# Side-chain swaps in a minibinder against a putative zinc-dependent protease

Target, a putative zinc-dependent protease (DUF2268) from Pseudomonadota: MDAWTLHWLEASGSLAELRSDLIGEFDAAYKTVSRLIPPPRLDVLIQRLPGETIPEMGLLGRAYRSTIFSMTLDPDNPNLLPSLRTGTLHRQIVHEVHHCLRIAGPGYGWTLGEALVSEGLAGQFVRHLLGKRPRALGERRYPRRSSSFPGRPEDP

Starting design, a three-helix minibinder of 70 residues: SLSKEEKKELAEFLNDIAFMAGVDVEFSEDDTEVLEEIFQIMQEYANGEISAKEFAKRIDEEAEEFKESQ

The site is mostly helical. Target Leu112, Ala115, Leu116, Val117, Leu121, Ala122, Phe125, Val126 and Leu129 form a hydrophobic surface touched by all three binder helices. Target Arg91, Gln92, His95 and His98 offer polar partners near the end of binder helix 1, as do His128 and Lys132 near its start. Residues numbered above 70 always belong to the target, and lower numbers belong to the binder unless marked otherwise.

Nothing here is measured in the lab: the structures and the effects of the swaps are all computed. Each variant is made from, and compared with, the best design so far, called the working design.

## Ile17Gly + Met20Phe

Predicted binding is weaker with Ile17Gly + Met20Phe. In helix 1, Ile17 lies against target Leu112, Ala115 and Leu116, and Met20 against Arg91 and Val94. The variant has no reliable modelled placement, so its contacts are unknown. One swap removes a side chain and the other replaces a flexible chain with a rigid ring, and their effects cannot be separated here.

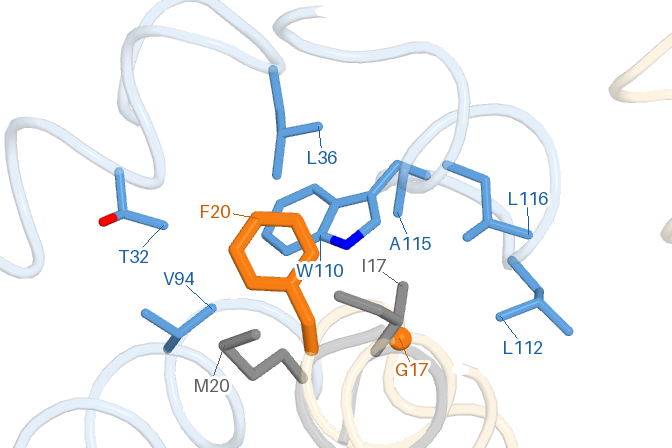
Overlay of Ile17Gly and Met20Phe near target Val94, Leu112, Ala115 and Leu116, with old side chains gray, new ones orange and target residues blue. Dashes in these pictures mark polar contacts in a single prediction; the description keeps to bonds found in a majority of the models.

## Glu9Met + Phe19Leu

Glu9Met + Phe19Leu leaves predicted affinity about the same, and the starting design stays. Met9 gives up the glutamate's hydrogen bond to target His128 and salt bridge with Lys132, resting instead against Leu129 and Lys132. Leu19 moves from target Gln92 and His95 to Arg91 and Val94. Elsewhere, Asp16 pairs with target Arg35, while Ile17 and Met20 reach target Leu36. These gains may offset the lost polar bonds.

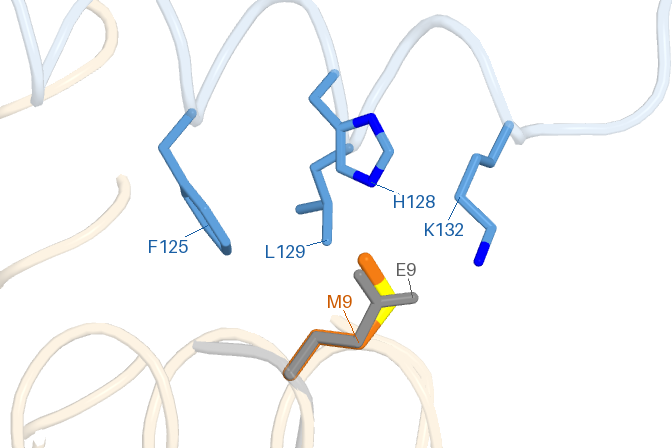
Overlay of Glu9Met beside target His128, Leu129 and Lys132.

## Leu10Arg + Phe55Gln

The Leu10Arg + Phe55Gln variant is predicted to bind worse and cannot be placed with confidence. Leu10 in helix 1 meets target Phe125, and Phe55 in helix 3 covers Leu116, Val117 and Ala122. Both swaps put polar groups against hydrophobic partners, where they would probably lose water without finding replacement hydrogen bonds.

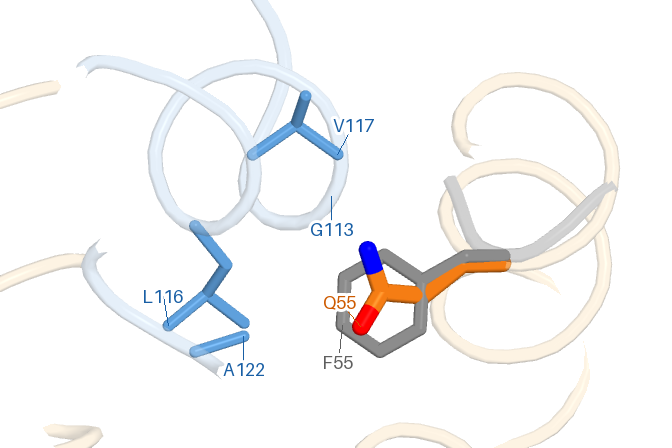
Overlay of Phe55Gln near target Leu116, Val117 and Ala122.

## Met42Gln + Ala56Pro

Predicted affinity decreases with Met42Gln + Ala56Pro, and the binding geometry becomes uncertain. Met42 in helix 2 contacts target Ala122, Phe125 and Val126, a poor setting for an amide. Ala56 sits against target Gly113 and Glu114, and proline, lacking a backbone NH, could distort helix 3 there. Either swap could account for the result.

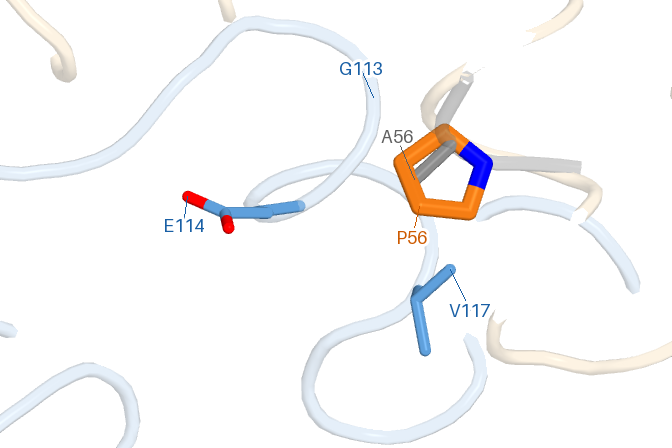
Overlay of Ala56Pro next to target Gly113, Glu114 and Val117.

## Ala21Met + Met42Ile

Ala21Met + Met42Ile scores below the working design, with no dependable model of the complex. Ala21, at the end of helix 1, makes a backbone hydrogen bond to target His98, and a longer side chain may crowd that close approach. Isoleucine keeps position 42 hydrophobic, but its branched shape may fit target Phe125 and Val126 less well than methionine.

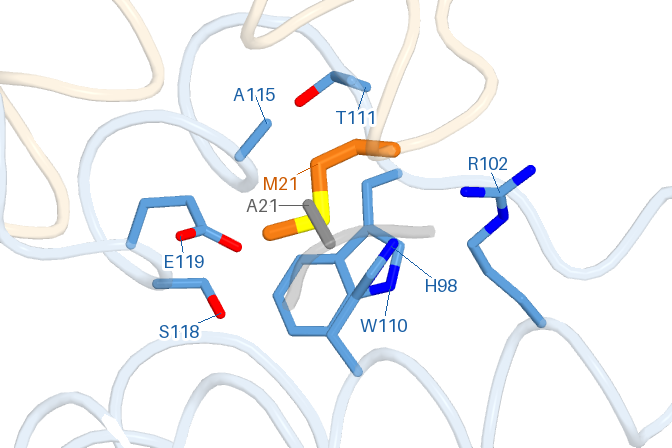
Ala21Met among target His98, Trp110, Thr111 and Ala115.

## Leu10Val + Ile17Gly

With Leu10Val + Ile17Gly, predicted binding is much stronger, and this variant becomes the working design. Val10 keeps the contact with target Phe125, while Gly17 only grazes Leu112, Ala115 and Leu116. Glu9 now reaches target Phe125, Phe13 reaches Ala122, and Met20 gains a backbone hydrogen bond to Trp110. Leu14 loosens from target Leu116, and Met42 from Ala122.

Smaller side chains plausibly let helix 1 settle closer to the target, though neither swap is tested alone. Since Gly17 is accommodated here, the earlier loss with Ile17Gly + Met20Phe may stem from Phe20, or from Gly17 needing Val10.

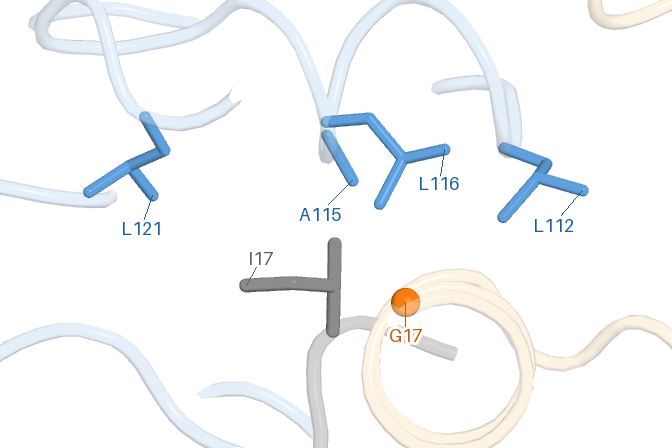
Ile17Gly facing target Leu112, Ala115, Leu116 and Leu121.

## Glu6Ser + Phe13Met + Phe19Tyr + Ile59Val

The variant Glu6Ser + Phe13Met + Phe19Tyr + Ile59Val is expected to be a stronger binder, and all four swaps carry forward. Tyr19 keeps the phenylalanine's contacts and adds a hydrogen bond to target Gln92, as its hydroxyl allows. Met13 still covers target Leu116, Leu121 and Phe125, though it leaves Ala122. Ser6 loses the salt bridge with target Arg133 and only brushes Leu129. Val59 keeps target Gly113 but releases Leu112.

Elsewhere, Ala18 gains target Leu112, Met20 gains Glu119 and Ala21 gains Trp110, while Tyr45 leaves Val117. Trimming bulk may again allow a closer fit at the end of helix 1.

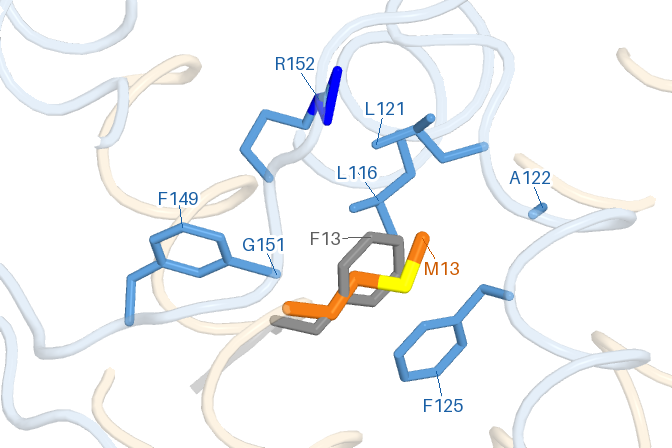
Phe13Met against target Leu116, Leu121, Ala122 and Phe125.

## Ser6Glu + Met13Phe + Glu26Ser + Val59Ile

Predicted affinity decreases sharply with Ser6Glu + Met13Phe + Glu26Ser + Val59Ile. Three of these are reversions, restoring the Glu6 salt bridge with target Arg133, the Phe13 contact with Ala122 and the Ile59 contact with Leu112. Tyr45 also regains target Val117, but Ala18, Met20 and Ala21 lose their new contacts. Loop position 26 has no lasting contact in either form.

Tyr19 is still present, so it does not secure those contacts on its own. The fit at the end of helix 1 appears to matter more than the restored interactions.

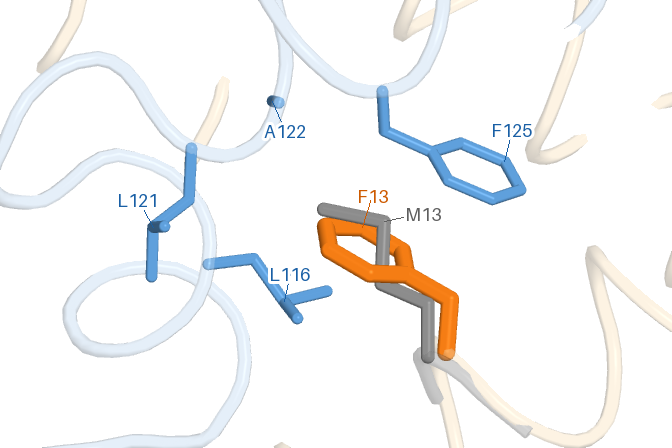
Met13Phe against target Leu116, Leu121, Ala122 and Phe125.

## Leu14His + Asn15Gln

Leu14His + Asn15Gln is predicted to bind far worse, and its position on the target is unresolved. Leu14 only skims target Leu112 and Leu116, and Asn15 has no persistent partner, so lost contacts explain little. A polar histidine may be unwelcome beside those leucines, or may disturb the binder's own packing.

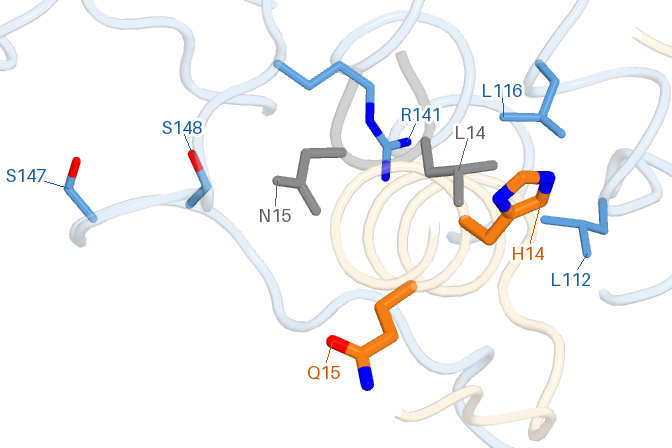
Leu14His and Asn15Gln with target Leu112, Leu116 and Arg141.

## Met20Arg + Gly22Glu

Predicted binding is weaker for Met20Arg + Gly22Glu, and the binder shifts on the target. Arg20 forms a salt bridge with target Glu119 but loses the methionine's contacts with Arg91 and Val94 and the backbone bond to Trp110. Glu22, replacing a loop glycine that hardly meets target His98, hydrogen-bonds to that histidine and pairs with Arg102.

Further contacts appear, including Phe27 with target Leu112 and Tyr45 with target Arg35, but Asp16 loses Arg91 and Ala18 loses Leu112. The new charge pairs apparently do not repay the displacement of helix 1.

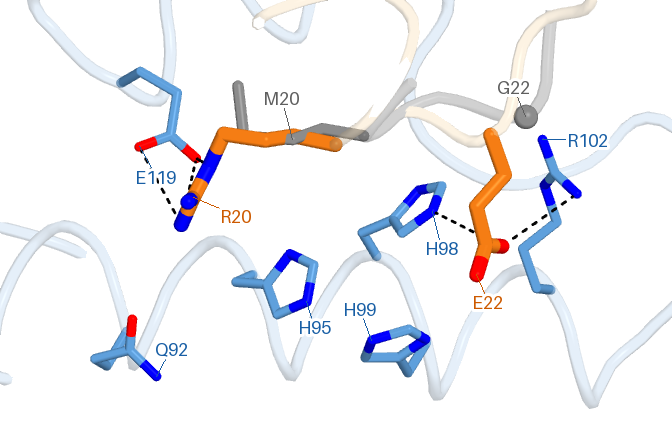
Overlay of Met20Arg and Gly22Glu near target His95, His98, Arg102 and Glu119.

## Glu12Ile + Val25His

Glu12Ile + Val25His scores far below the working design and yields no trustworthy placement. Glu12 in helix 1 makes no steady contact with the target, and loop residue Val25 only brushes target Leu112. The contacts do not explain so large a loss.

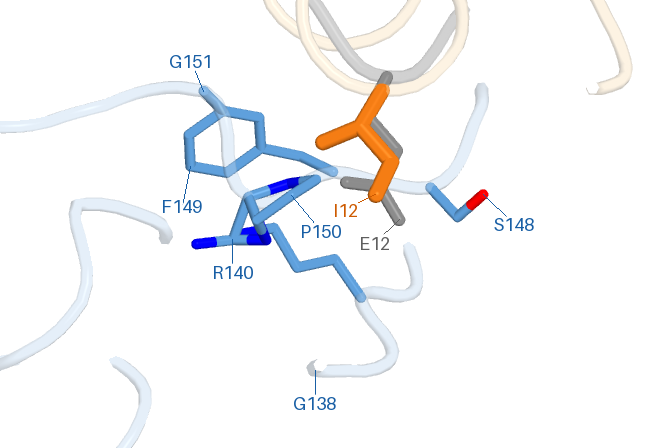
Overlay of Glu12Ile near target Arg140, Ser148 and Phe149.

## Glu26Ser + Thr32Ser

Predicted affinity increases with Glu26Ser + Thr32Ser, which becomes the working design. Neither loop position 26 nor helix 2 position 32 holds a contact with the target before or after, so the contacts offer no explanation. The result does suggest that the reversions, rather than Ser26, cause the loss in the earlier variant containing it.

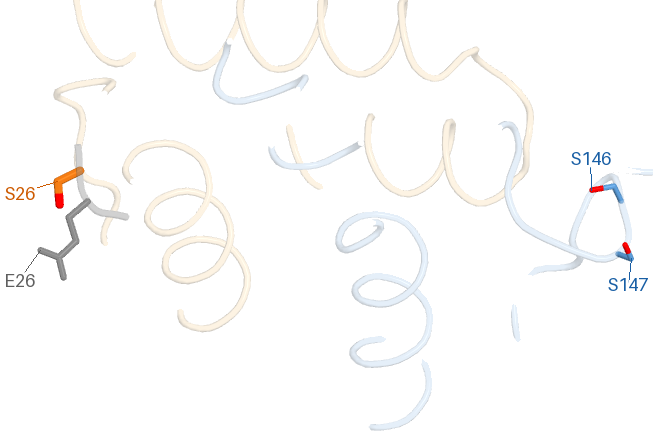
Glu26Ser with target Ser146 and Ser147.

## Gly17Ala + Tyr19Arg + Asn47Asp + Phe55Leu

Gly17Ala + Tyr19Arg + Asn47Asp + Phe55Leu is expected to be a much weaker binder, and it sits differently on the target. Ala17 contacts target Leu116, but Arg19 keeps none of the tyrosine's interactions with Gln92 and His95. Leu55 holds target Val117 and loses Leu116, and Asp47 drops a faint contact with Tyr142.

Leu14, Val23 and Phe27 gain contacts, while Asp16 again loses target Arg91 and Ala18 loses Leu112. The added methyl at position 17 may push helix 1 outward, and Arg19 may be repelled by target Arg91, but neither effect is isolated.

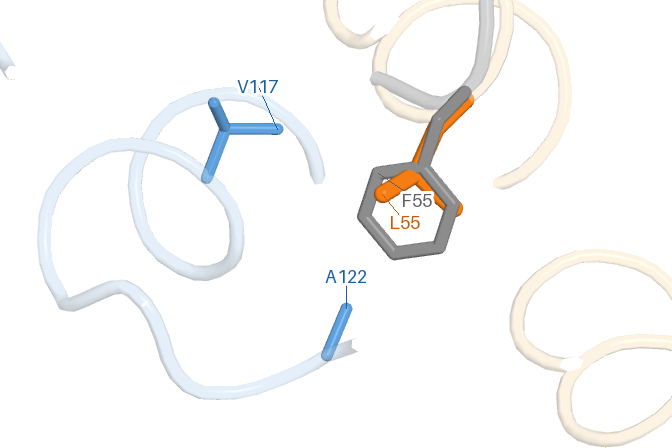
Overlay of Phe55Leu beside target Val117 and Ala122.

## Met13Phe + Tyr19Leu + Met20Phe + Met42Phe

Predicted binding is far weaker with Met13Phe + Tyr19Leu + Met20Phe + Met42Phe, and no confident complex emerges. Met13 and Met42 both meet target Phe125, while Met20 fits among Arg91, Val94, Ala115 and Glu119. Rigid rings may overfill spaces that methionine can bend into. Leu19 also lacks the hydroxyl for bonding to target Gln92.

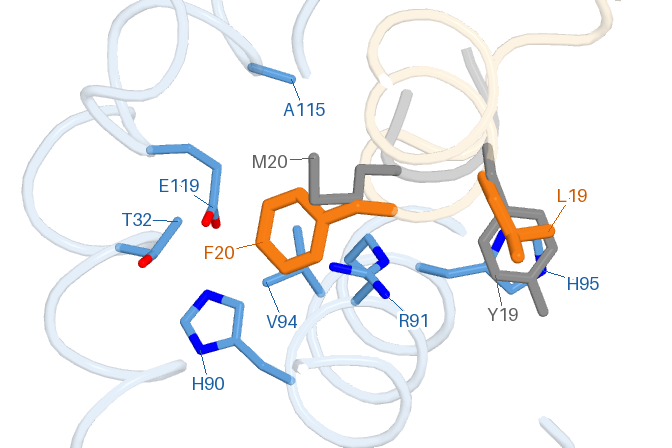
Overlay of Met20Phe and Tyr19Leu near target Arg91, Val94, His95 and Glu119.

## Tyr19Leu + Ala21Leu + Tyr45Ile + Ala46Met

The Tyr19Leu + Ala21Leu + Tyr45Ile + Ala46Met variant is predicted to bind much worse and has no settled placement. Ala21 lies against target Trp110 and Thr111, and Ala46 against Val126, so larger residues could clash. The other swaps remove the rings that meet target His95 and Ala122. Leu19 is tolerated in an earlier variant, which casts some suspicion on the other three, although the background differs.

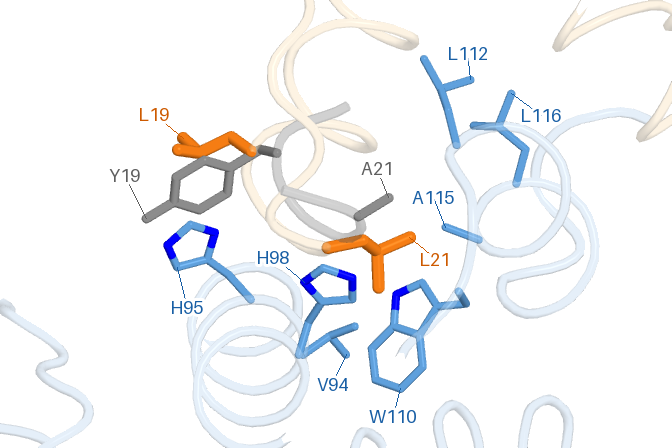
Overlay of Ala21Leu and Tyr19Leu near target His95, His98 and Trp110.

## Ser6Ala + Ala56Arg

Predicted affinity decreases greatly with Ser6Ala + Ala56Arg, leaving the binder's position uncertain. Ser6 has only a glancing contact with target Leu129, which makes position 56 the likelier cause. Arginine could in principle pair with target Glu114, but the close approach to Gly113 probably leaves no room for it.

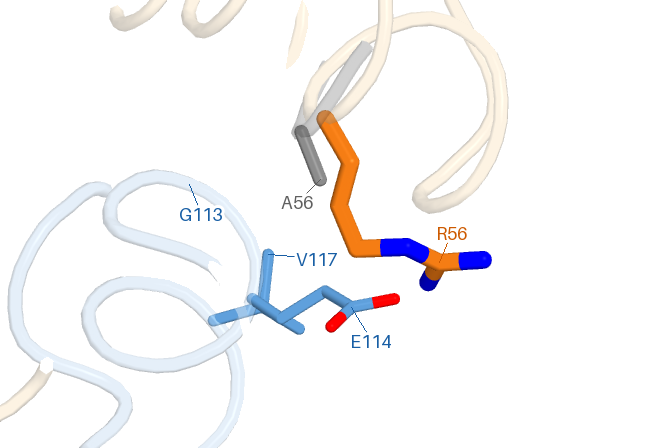
Overlay of Ala56Arg next to target Gly113, Glu114 and Val117.

## Val23Leu + Tyr45Met

Val23Leu + Tyr45Met scores far below the working design. In the loop, Leu23 turns a marginal contact with target Leu112 into a firm one, and Val59 also reaches that leucine. However, Ala18 loses it, Met20 loses target Ala115, and Met45 fails to keep the tyrosine's contact with Ala122. Leu23 may displace helix 1, or the Tyr45 ring may be needed to seat helix 2.

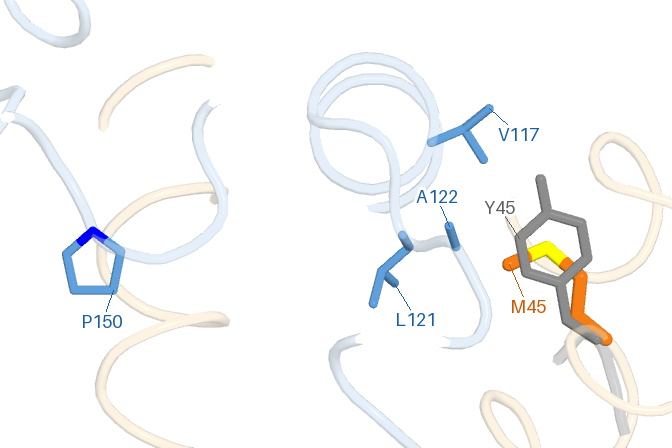
Tyr45Met near target Val117, Leu121 and Ala122.

## Gly48Leu + Ala56Leu

With Gly48Leu + Ala56Leu, predicted binding is much weaker and no reliable arrangement is found. Gly48 has no regular target partner, but the turn between helices 2 and 3 may need its flexibility. Leu56 adds bulk against target Gly113 and Glu114. Proline, arginine and leucine here all accompany losses, consistent with a tight space, although each comes with a second swap.

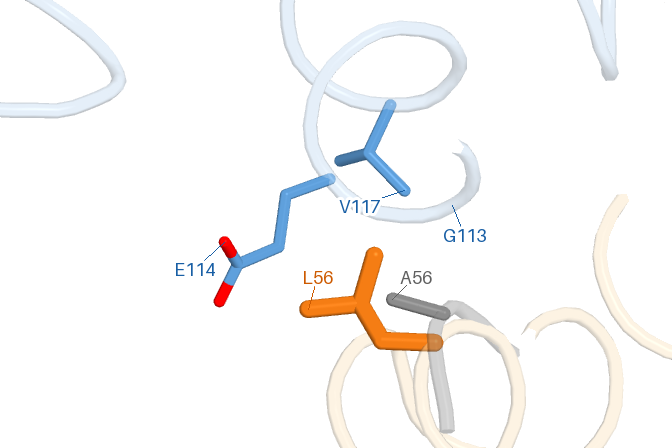
Overlay of Ala56Leu next to target Gly113, Glu114 and Val117.

## The final design

The best design overall is the working design reached with Glu26Ser + Thr32Ser: SLSKESKKEVAEMLNDGAYMAGVDVSFSEDDSEVLEEIFQIMQEYANGEISAKEFAKRVDEEAEEFKESQ

It carries Glu6Ser + Leu10Val + Phe13Met + Ile17Gly + Phe19Tyr + Glu26Ser + Thr32Ser + Ile59Val. Its predicted binding is far stronger than that of the starting design, and its interface is modelled with confidence.

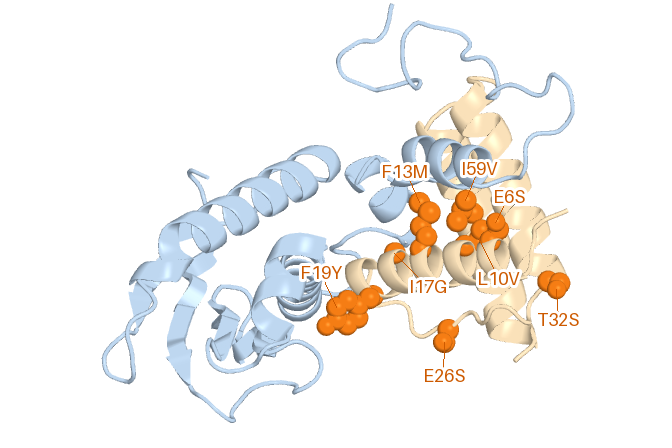
The final complex, with the target pale blue, the binder pale orange and side chains that differ from the start as orange spheres.

## What this target wants from a binder

Because the swaps come in groups, preferences at single positions are inferences. The predictions favor a closely seated helix 1 with small or flexible side chains: Val10 and Met13 against target Phe125, Gly17 over Ala115 and Leu116, Ala18 against Leu112, Met20 between Val94 and Glu119, and Ala21 against Trp110. Polar contacts flank this patch, with Glu9 bonding to target His128 and Lys132, Asp16 to Arg91, and Tyr19 to Gln92 and His95.

On helices 2 and 3, the predictions favor keeping Phe39, Met42, Tyr45 and Phe55 over the hydrophobic surface from target Leu116 to Leu129. Small residues suit the close approaches, with Ala46 at target Val126, Ala52 at Val117, and Ala56 and Val59 at Gly113. Asp60, never varied, hydrogen-bonds to target Thr111 and the adjoining backbone.

The predictions disfavor extra bulk at binder positions 17, 21 and 56, phenylalanine in place of the interface methionines, and polar groups on the hydrophobic surface. They also disfavor new salt bridges or hydrophobic contacts that come at the cost of the close fit at the end of helix 1.